An antibody Fv against secondary thiamine-phosphate synthase enzyme

The starting design is an antibody Fv whose heavy and light chains both rest on the target, secondary thiamine-phosphate synthase enzyme. All structures and binding effects here are computed estimates that only experiments could confirm.

Target sequence: MIKTITVKTNRQTELVDITDQVAPLVAGVESGICFLYCPHTTAGIIINEGADPAVADDVISVLNHFVPWKFSYKHLEGNSPAHVKAVLTGPGTFVFIENGKLKLGTWQRIFFAEYDGPRTRKIYVKVMADK

Starting design: VH: QVQLQQSDAELVKPGASVKISCKASGYTFTDQYMHWVKQKPEQGLEWIGYIDPDNGSTKYNEKFKGKATLTADKSSSTAYMQLNSLTSEDSAVYFCKMNYVPYWGQGTTLTVSS VL: DIVMTQSQKFMSTSLGNRVSVTCKASQNVNEILAWFQQKPGQSPKTLIYSADERFSGVPDRFTGSGSGTDFTLTINNVQSEDLAEYFCQQQNVAPRTFGGGTKLEIK

Predicted starting complex, target first:
């Protein structure tokens, strides 16, 4: 069964830590896989460091350097940089589950990556329990 | 046979500190978040926070920041909650709970009396 | 803080009946909601996580439903051991607030 998480973003480009919203969804699963899917063409899902906010800042800064807003894009809505960043990031990821816990590394957090905010966004979560 | 065994009831004076323990057995301690909950009779339940015993990271209800400190000892498979600067408002039953199983610890009754 | 409201503090029913306990959130909590059972003199027991998923060992007669702001715990074929207080907890954002509880009595 697919669960939906609604995430409200407040800036044009932003990493929103959603780990604490995903973790309760796996609480009763002994083992399995948690799949996360972003159904938006201008956003993505990233797993990276959550302890030092400078890491998130550097990720955003470098993505904006490689994919500048000022460029001769053909897309008439003017948000091609957001589409390109979403392509580079990818629409989804997964995390293993053991004993009701997301099997993340010590520094890993799950981020929703907003590239064309502010918006109200959806994330699909599918948990596949081992038999 | 997963079990969460909490320390015995405490009777303490205002201004003191107390450390409540929650001993886990029957599973790998570092594989589970440990949550703490306060219950006052007829006043309901309040979430205090959690600790990830694997890396020591915590999250607190803002109401309990400065009041509660959550720690974990991997070698003894025990989570702890320290409550500081106790007042009569801290008199309650305190529970530990984990994510995977439906059961909570048995509760620790704290009475703060002058 | 998100306020969780259980509008009925007391409910009374007969063995074998179906009863529904409701829980309303003051704002969207997605499907990130748990239900707990607490029998008199005992610690709580988690019944439901993720709005509609039972923990292992929870009888099939307990079902959770709802999303967003409106949630229901349904107890089918009520048994005498179901005499308890039931409460919800939203786990979407900190602080993870609880509902006020609903005491189920069996005639």
């Amino acid at each position: 069964m697919i669960k939906t998480i609604t995430v409200k973003t407040n800036r044009q480009t932003e990493l929103v830590d959603i780990t604490d919203q995903v973790a309760p969804l796996v609480a009763g699963v002994e083992s399995g896989i948690c799949f996360l899917y972003c159904p938006h063409t201008t956003a993505g899902i990233i797993i990276n460091e959550g302890a030092d906010p400078a890491v998130a800042d550097d990720v955003i800064s470098v993505l904006n350097h490689f994919v500048p807003w000022k460029f001769s894009y053909k897309h008439l809505e003017g948000n091609s940089p957001a589409h390109v960043k979403a392509v580079l990031t990818g629409p989804g990821t997964f995390v293993f589950i053991e004993n009701g816990k997301l099997k993340l590394g010590t520094w890993q957090r799950i981020f929703f990556a907003e590239y064309d905010g502010p918006r109200t966004r959806k994330i699909y979560v599918k948990v596949m329990a081992d038999k | 046979q997963v079990q969460l065994q909490q320390s015995d009831a405490e009777l303490v004076k205002p201004g003191a500190s107390v450390k409540i323990s929650c001993k886990a057995s029957g599973y790998t301690f570092t594989d589970q978040y440990m949550h703490w909950v306060k219950q006052k009779p007829e006043q309901g339940l309040e979430w205090i926070g959690y600790i990830d015993p694997d890396n020591g990271s915590t999250k607190y209800n803002e109401k309990f920041k400065g009041k509660a400190t959550l720690t974990a000892d991997k070698s003894s498979s025990t989570a702890y909650m320290q409550l500081n600067s106790l007042t009569s408002e801290d008199s309650a039953v305190y529970f530990c709970k984990m994510n995977y199983v439906p059961y909570w610890g048995q509760g620790t009754t704290l009475t703060v009396s002058s | 803080d998100i306020v969780m409201t259980q509008s009925q503090k007391f409910m009374s029913t007969s063995l074998g009946n179906r009863v529904s306990v409701t829980c309303k959130a003051s704002q969207n909590v997605n499907e990130i909601l748990a239900w707990f059972q607490q029998k008199p003199g005992q610690s709580p027991k988690t019944l439901i996580y993720s709005a509609d998923e039972r923990f292992s060992g929870v009888p099939d007669r307990f079902t959770g439903s709802g999303s967003g702001t409106d949630f229901t715990l349904t107890i089918n074929n009520v048994q005498s051991e179901d005499l308890a207080e039931y409460f919800c907890q939203q786990q979407n954002v900190a602080p993870r607030t609880f509902g006020g509880g609903t005491k189920l009595e069996i005639k």

Numbering is sequential along each chain. The light chain lies against the target's first strand, K3 to T6, and the helix running from D20 to A27. The heavy chain meets both ends of that helix and the target loop around N99 and K101. Each variant is made from the best design so far, called the baseline, and compared with it.

Heavy T30Y + heavy Y100T + light S50M is strongly disfavored by the calculation. In the baseline, the heavy T30 backbone hydrogen-bonds to target K101, heavy Y100 covers target G28 to E30 and N99, and light S50 bonds to target K3. Losing a ring and the serine hydroxyl could both matter, but the variant has no reliable pose in which to assign blame.

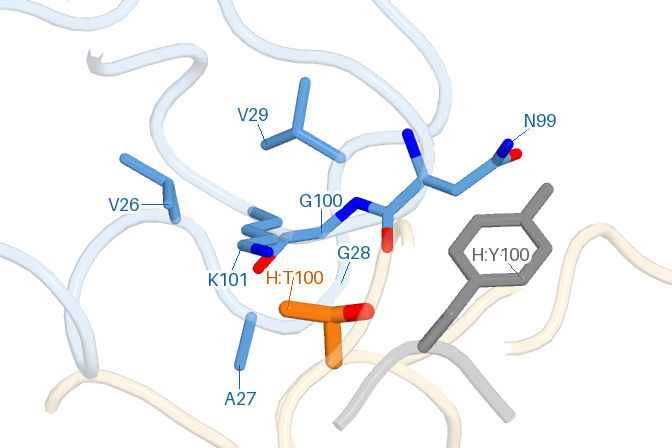
Heavy Y100T near target G28, V29 and N99, overlaid on the baseline pose, with the old side chain gray, the new one orange and target residues blue. Throughout, dashed lines are the polar contacts of just the one model drawn; the discussion ignores those that don't recur across predictions.

Light N28T underperforms in silico. This CDR-L1 asparagine only grazes target T6, and threonine makes no lasting contact. So small a change in contacts does little to explain the result.

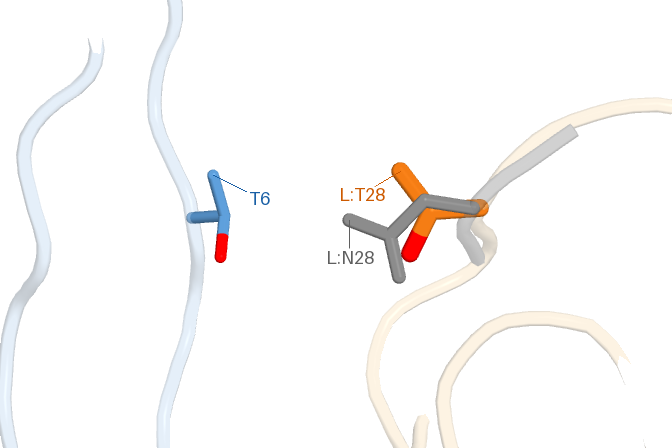
Light N28T beside target T6.

With light I32V, predicted binding is reduced. The CDR-L1 isoleucine nestles among target I5, Q21, P24 and L25, spanning strand and helix, whereas valine reaches only P24. Light N92 also shifts its hydrogen bonding to target Q21. One carbon fewer apparently leaves this largely hydrophobic site underfilled.

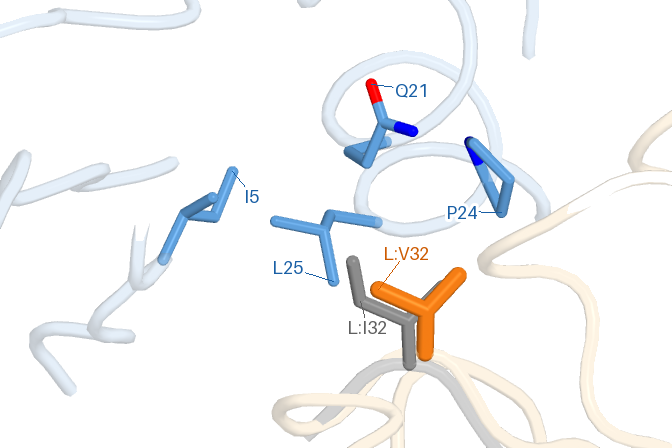
Light I32V among target I5, Q21, P24 and L25.

Light N30D is superior by the score and becomes the baseline. The CDR-L1 asparagine touches target I5 and hydrogen-bonds to the T6 backbone. Aspartate keeps both, extends its contact from T4 to T6, and adds a bond to the T6 side chain. A carboxylate is a good acceptor for a threonine hydroxyl, which plausibly explains the gain.

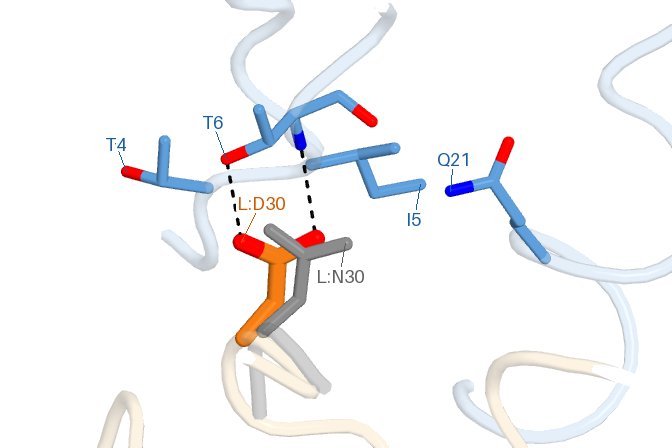
Light N30D with target T4, I5, T6 and Q21.

Heavy Y100W + heavy P102G, both in CDR-H3, outperforms the baseline in silico, and both edits are carried forward. The tyrosine, by now lying against target N99 and G100, gives way to a tryptophan resting on target D20, A23 and P24. Its broad ring should suit that helix face. Heavy 102 makes no stable contact either way, but glycine may let the loop adjust, so the credit is shared. Elsewhere, heavy N55 gains contact with target W107, while light Y49 and F55 leave target A27.

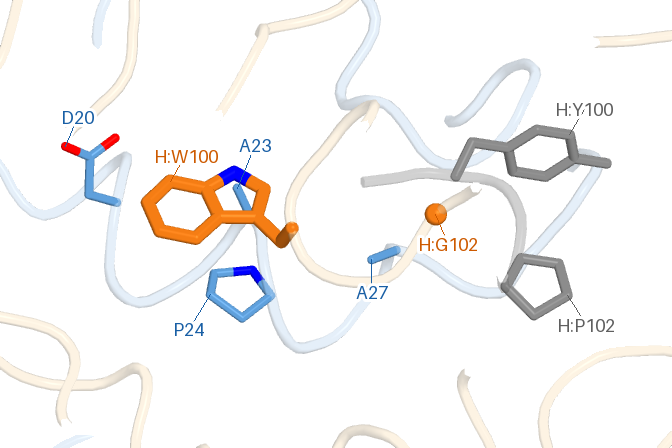
Heavy Y100W + heavy P102G near target D20, A23, P24 and A27, with the old binder overlaid on the new pose.

Heavy D31S + light R96L leaves predicted binding essentially unchanged and is not kept. In CDR-H1, the backbone bond from heavy 31 to target K101 fades to a glancing touch. In CDR-L3, leucine gives up the arginine's salt bridge with target D20. Neither interaction appears essential, although the edits could mask each other.

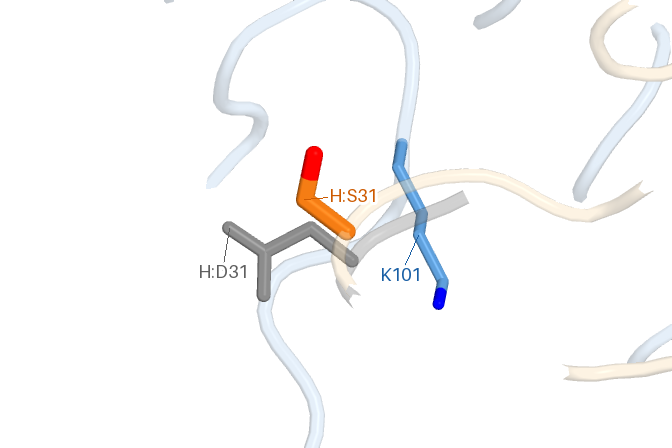
Heavy D31S beside target K101.

Heavy N55G + light E31D is inferior by the score, and by a wide margin. Heavy N55, in CDR-H2, bonds to the target T106 backbone and leans on W107, while glycine scarcely reaches T106. Light D31 still touches target K3 but loses the glutamate's bond to the T4 backbone. Both shorter residues seem to lack the necessary reach, and their costs cannot be separated.

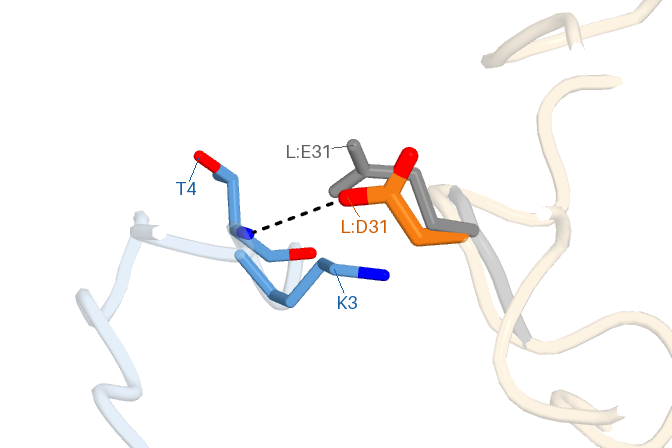
Light E31D beside target K3 and T4.

Heavy G56D + light E53M + light R96Y is favored by the calculation, and all three edits enter the baseline. Heavy 56 has no stable target contact before or after, and light 53 loses a faint one with target K3. Light 96 trades its salt bridge with target D20 for a slight touch, while light Y49 gains contact with target V29. These contacts do not explain the improvement, though they again suggest that the arginine is dispensable.

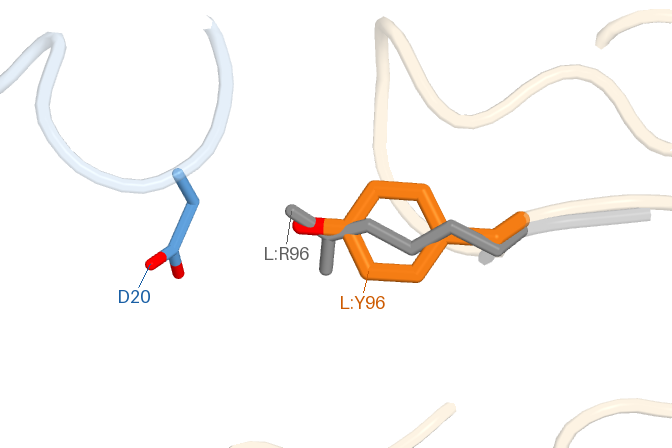
Light R96Y beside target D20.

For heavy W100L + light D30Y, predicted binding is sharply reduced, and no dependable pose emerges. Leucine offers less surface than the tryptophan lying on target D20, A23 and P24. Tyrosine is much bulkier than the aspartate bonded to target T6 and may not fit beside the strand. Either edit could be responsible.

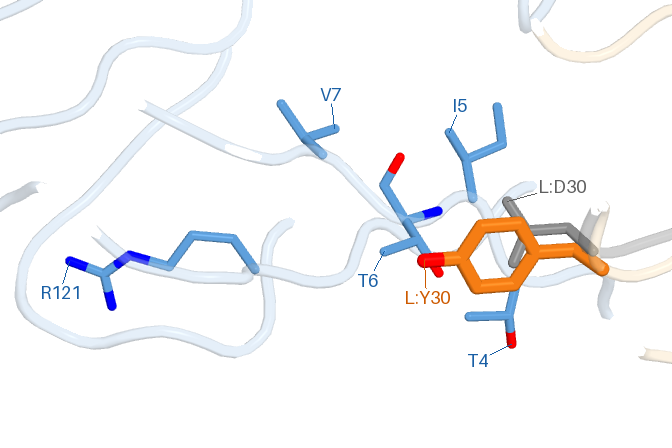
Light D30Y near target T4, I5 and T6, overlaid on the baseline pose.

Light Y49M, a framework edit, is disfavored by the calculation. Tyrosine covers target L25, G28 and V29, while methionine runs along L25 to G28. Heavy D52 gains a salt bridge with target K101, but light I32 and S50 lose contact with target L25, and light S50 loses a bond to target K3. The rigid ring may help hold its neighbors in place.

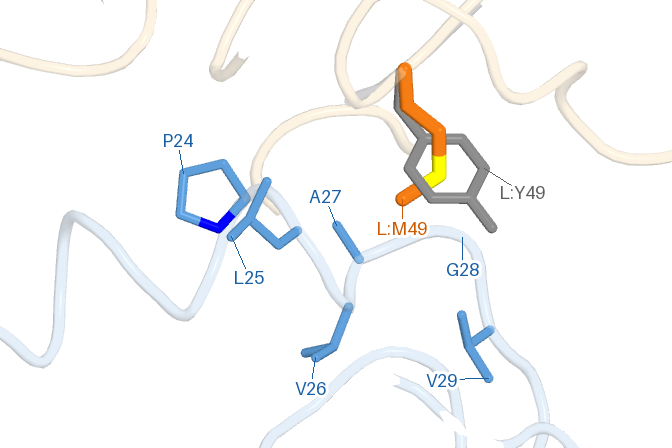
Light Y49M against target P24 to V29.

Heavy D31S + heavy N99G performs about the same in silico, so the baseline stands. Serine keeps the bond to target K101, as a backbone interaction allows. Glycine gives up the CDR-H3 asparagine's bond to the target G100 backbone. Light Y49 leaves target V29, but heavy Y33 gains a bond to target D20, which may compensate.

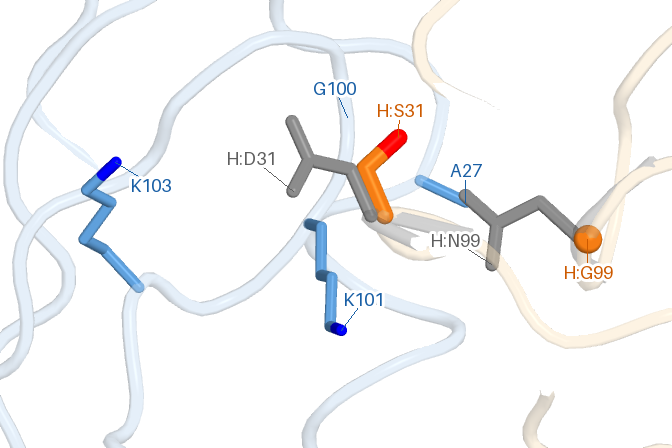
Heavy D31S + heavy N99G near target A27, G100 and K101.

Heavy Y50H + light E31L underperforms in silico. The CDR-H2 tyrosine rests against target D20 and hydrogen-bonds to it, whereas the shorter histidine hardly reaches it. Leucine keeps contact with target K3, but its nonpolar side chain cannot hydrogen-bond, and the link to the T4 backbone disappears. Heavy N55 and N99 also lose their bonds, and heavy W100 leaves target D20, suggesting a wider loosening.

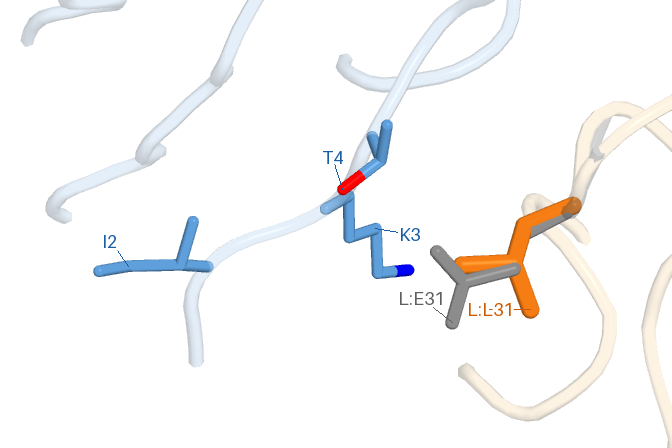
Light E31L beside target I2, K3 and T4.

Heavy W100Y + light Y96R, which restores two starting residues, is inferior by the score. Heavy Y100 stays on target A23 and P24 and hydrogen-bonds to D20, and light R96 regains its salt bridge with D20. Light Y49 loses target V29. The added polar bonds may not repay the cost of shedding water or of losing the larger ring, though neither edit is isolated.

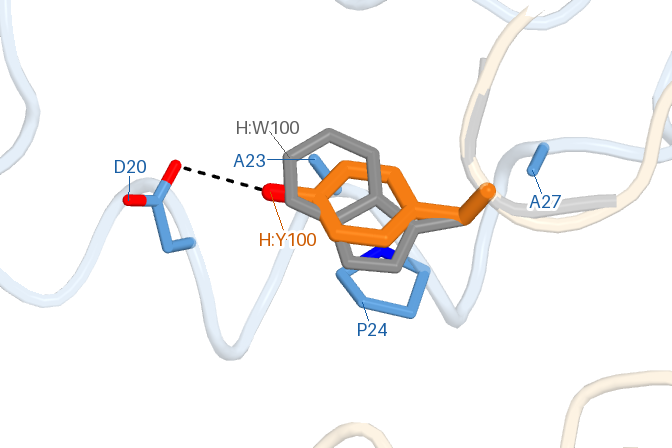
Heavy W100Y against target D20, A23, P24 and A27.

With heavy N99V, predicted binding is reduced. Valine loses the bond to the target G100 backbone, light I32 leaves target L25, and light Y49 shifts from target V29 to A27. A new salt bridge between light E31 and target K3 does not make up the difference. Glycine lost the same G100 bond with no net cost in its paired variant, so valine's branched shape may be the problem.

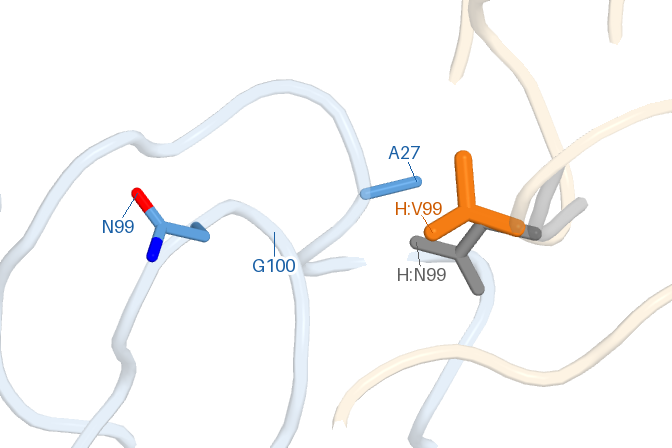
Heavy N99V near target A27, N99 and G100.

Light D30K + light I32G is heavily disfavored by the calculation and yields no trustworthy pose. Lysine replaces the compact acceptor at target T6 with a long, positive side chain. Glycine removes the side chain that covered target Q21, P24 and L25. Both are plausible causes, and even valine was costly at light 32.

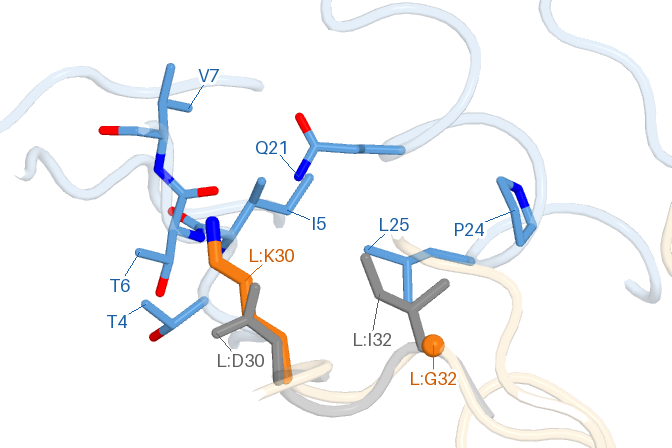
Light D30K + light I32G near target T4 to T6, Q21, P24 and L25, overlaid on the baseline pose.

Heavy Y50N + heavy W100I + heavy V101M underperforms severely in silico. Asparagine loses the tyrosine's hold on target D20, isoleucine loses the tryptophan's contact with the helix, and methionine only brushes target A27, where valine had been seated. Heavy N55 also leaves target W107, and heavy N99 loses its bond. Much of the heavy chain's grip seems to go, with no single edit identifiable as the cause.

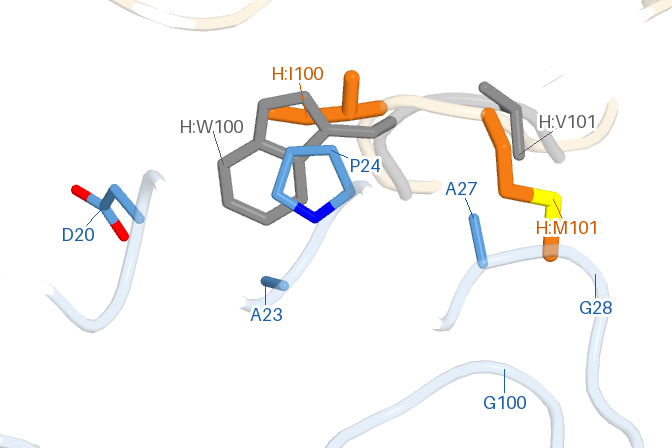
Heavy W100I + heavy V101M near target D20, A23, P24 and A27.

The best design overall carries heavy G56D + Y100W + P102G and light N30D + E53M + R96Y. It is strongly favored over the start by the calculation, and its predicted interface is confident.

Final design: VH: QVQLQQSDAELVKPGASVKISCKASGYTFTDQYMHWVKQKPEQGLEWIGYIDPDNDSTKYNEKFKGKATLTADKSSSTAYMQLNSLTSEDSAVYFCKMNWVGYWGQGTTLTVSS VL: DIVMTQSQKFMSTSLGNRVSVTCKASQNVDEILAWFQQKPGQSPKTLIYSADMRFSGVPDRFTGSGSGTDFTLTINNVQSEDLAEYFCQQQNVAPYTFGGGTKLEIK

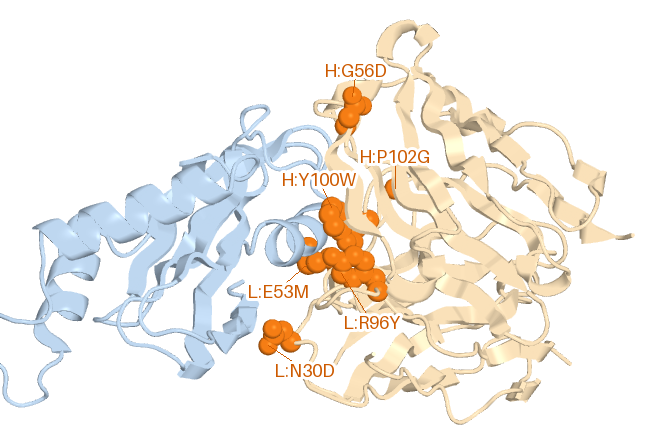
The final complex, with the target pale blue, the binder pale orange and side chains that differ from the start as orange spheres.

Along the target's first strand, the predictions favor polar side chains of the right length: aspartate at light 30 for T6, glutamate at light 31 for the T4 backbone, and light S50 and D52 for K3. On the target's helix they favor shaped hydrophobic surface: isoleucine at light 32, tyrosine at light 49 and tryptophan at heavy 100. Heavy Y50 and K59 engage target D20, and heavy N55 reaches target T106 and W107. Support is most direct for light 30, 32 and 49, where single edits isolate the effect.

The predictions argue against trimming light 32, replacing the ring at light 49, or putting threonine at light 28 or valine at heavy 99. Variants with combined edits also caution against smaller residues at heavy 50, 55 and 100, and bulky or positive ones at light 30. Heavy 31 appears to tolerate serine, and light 96 does not seem to need a salt bridge with target D20.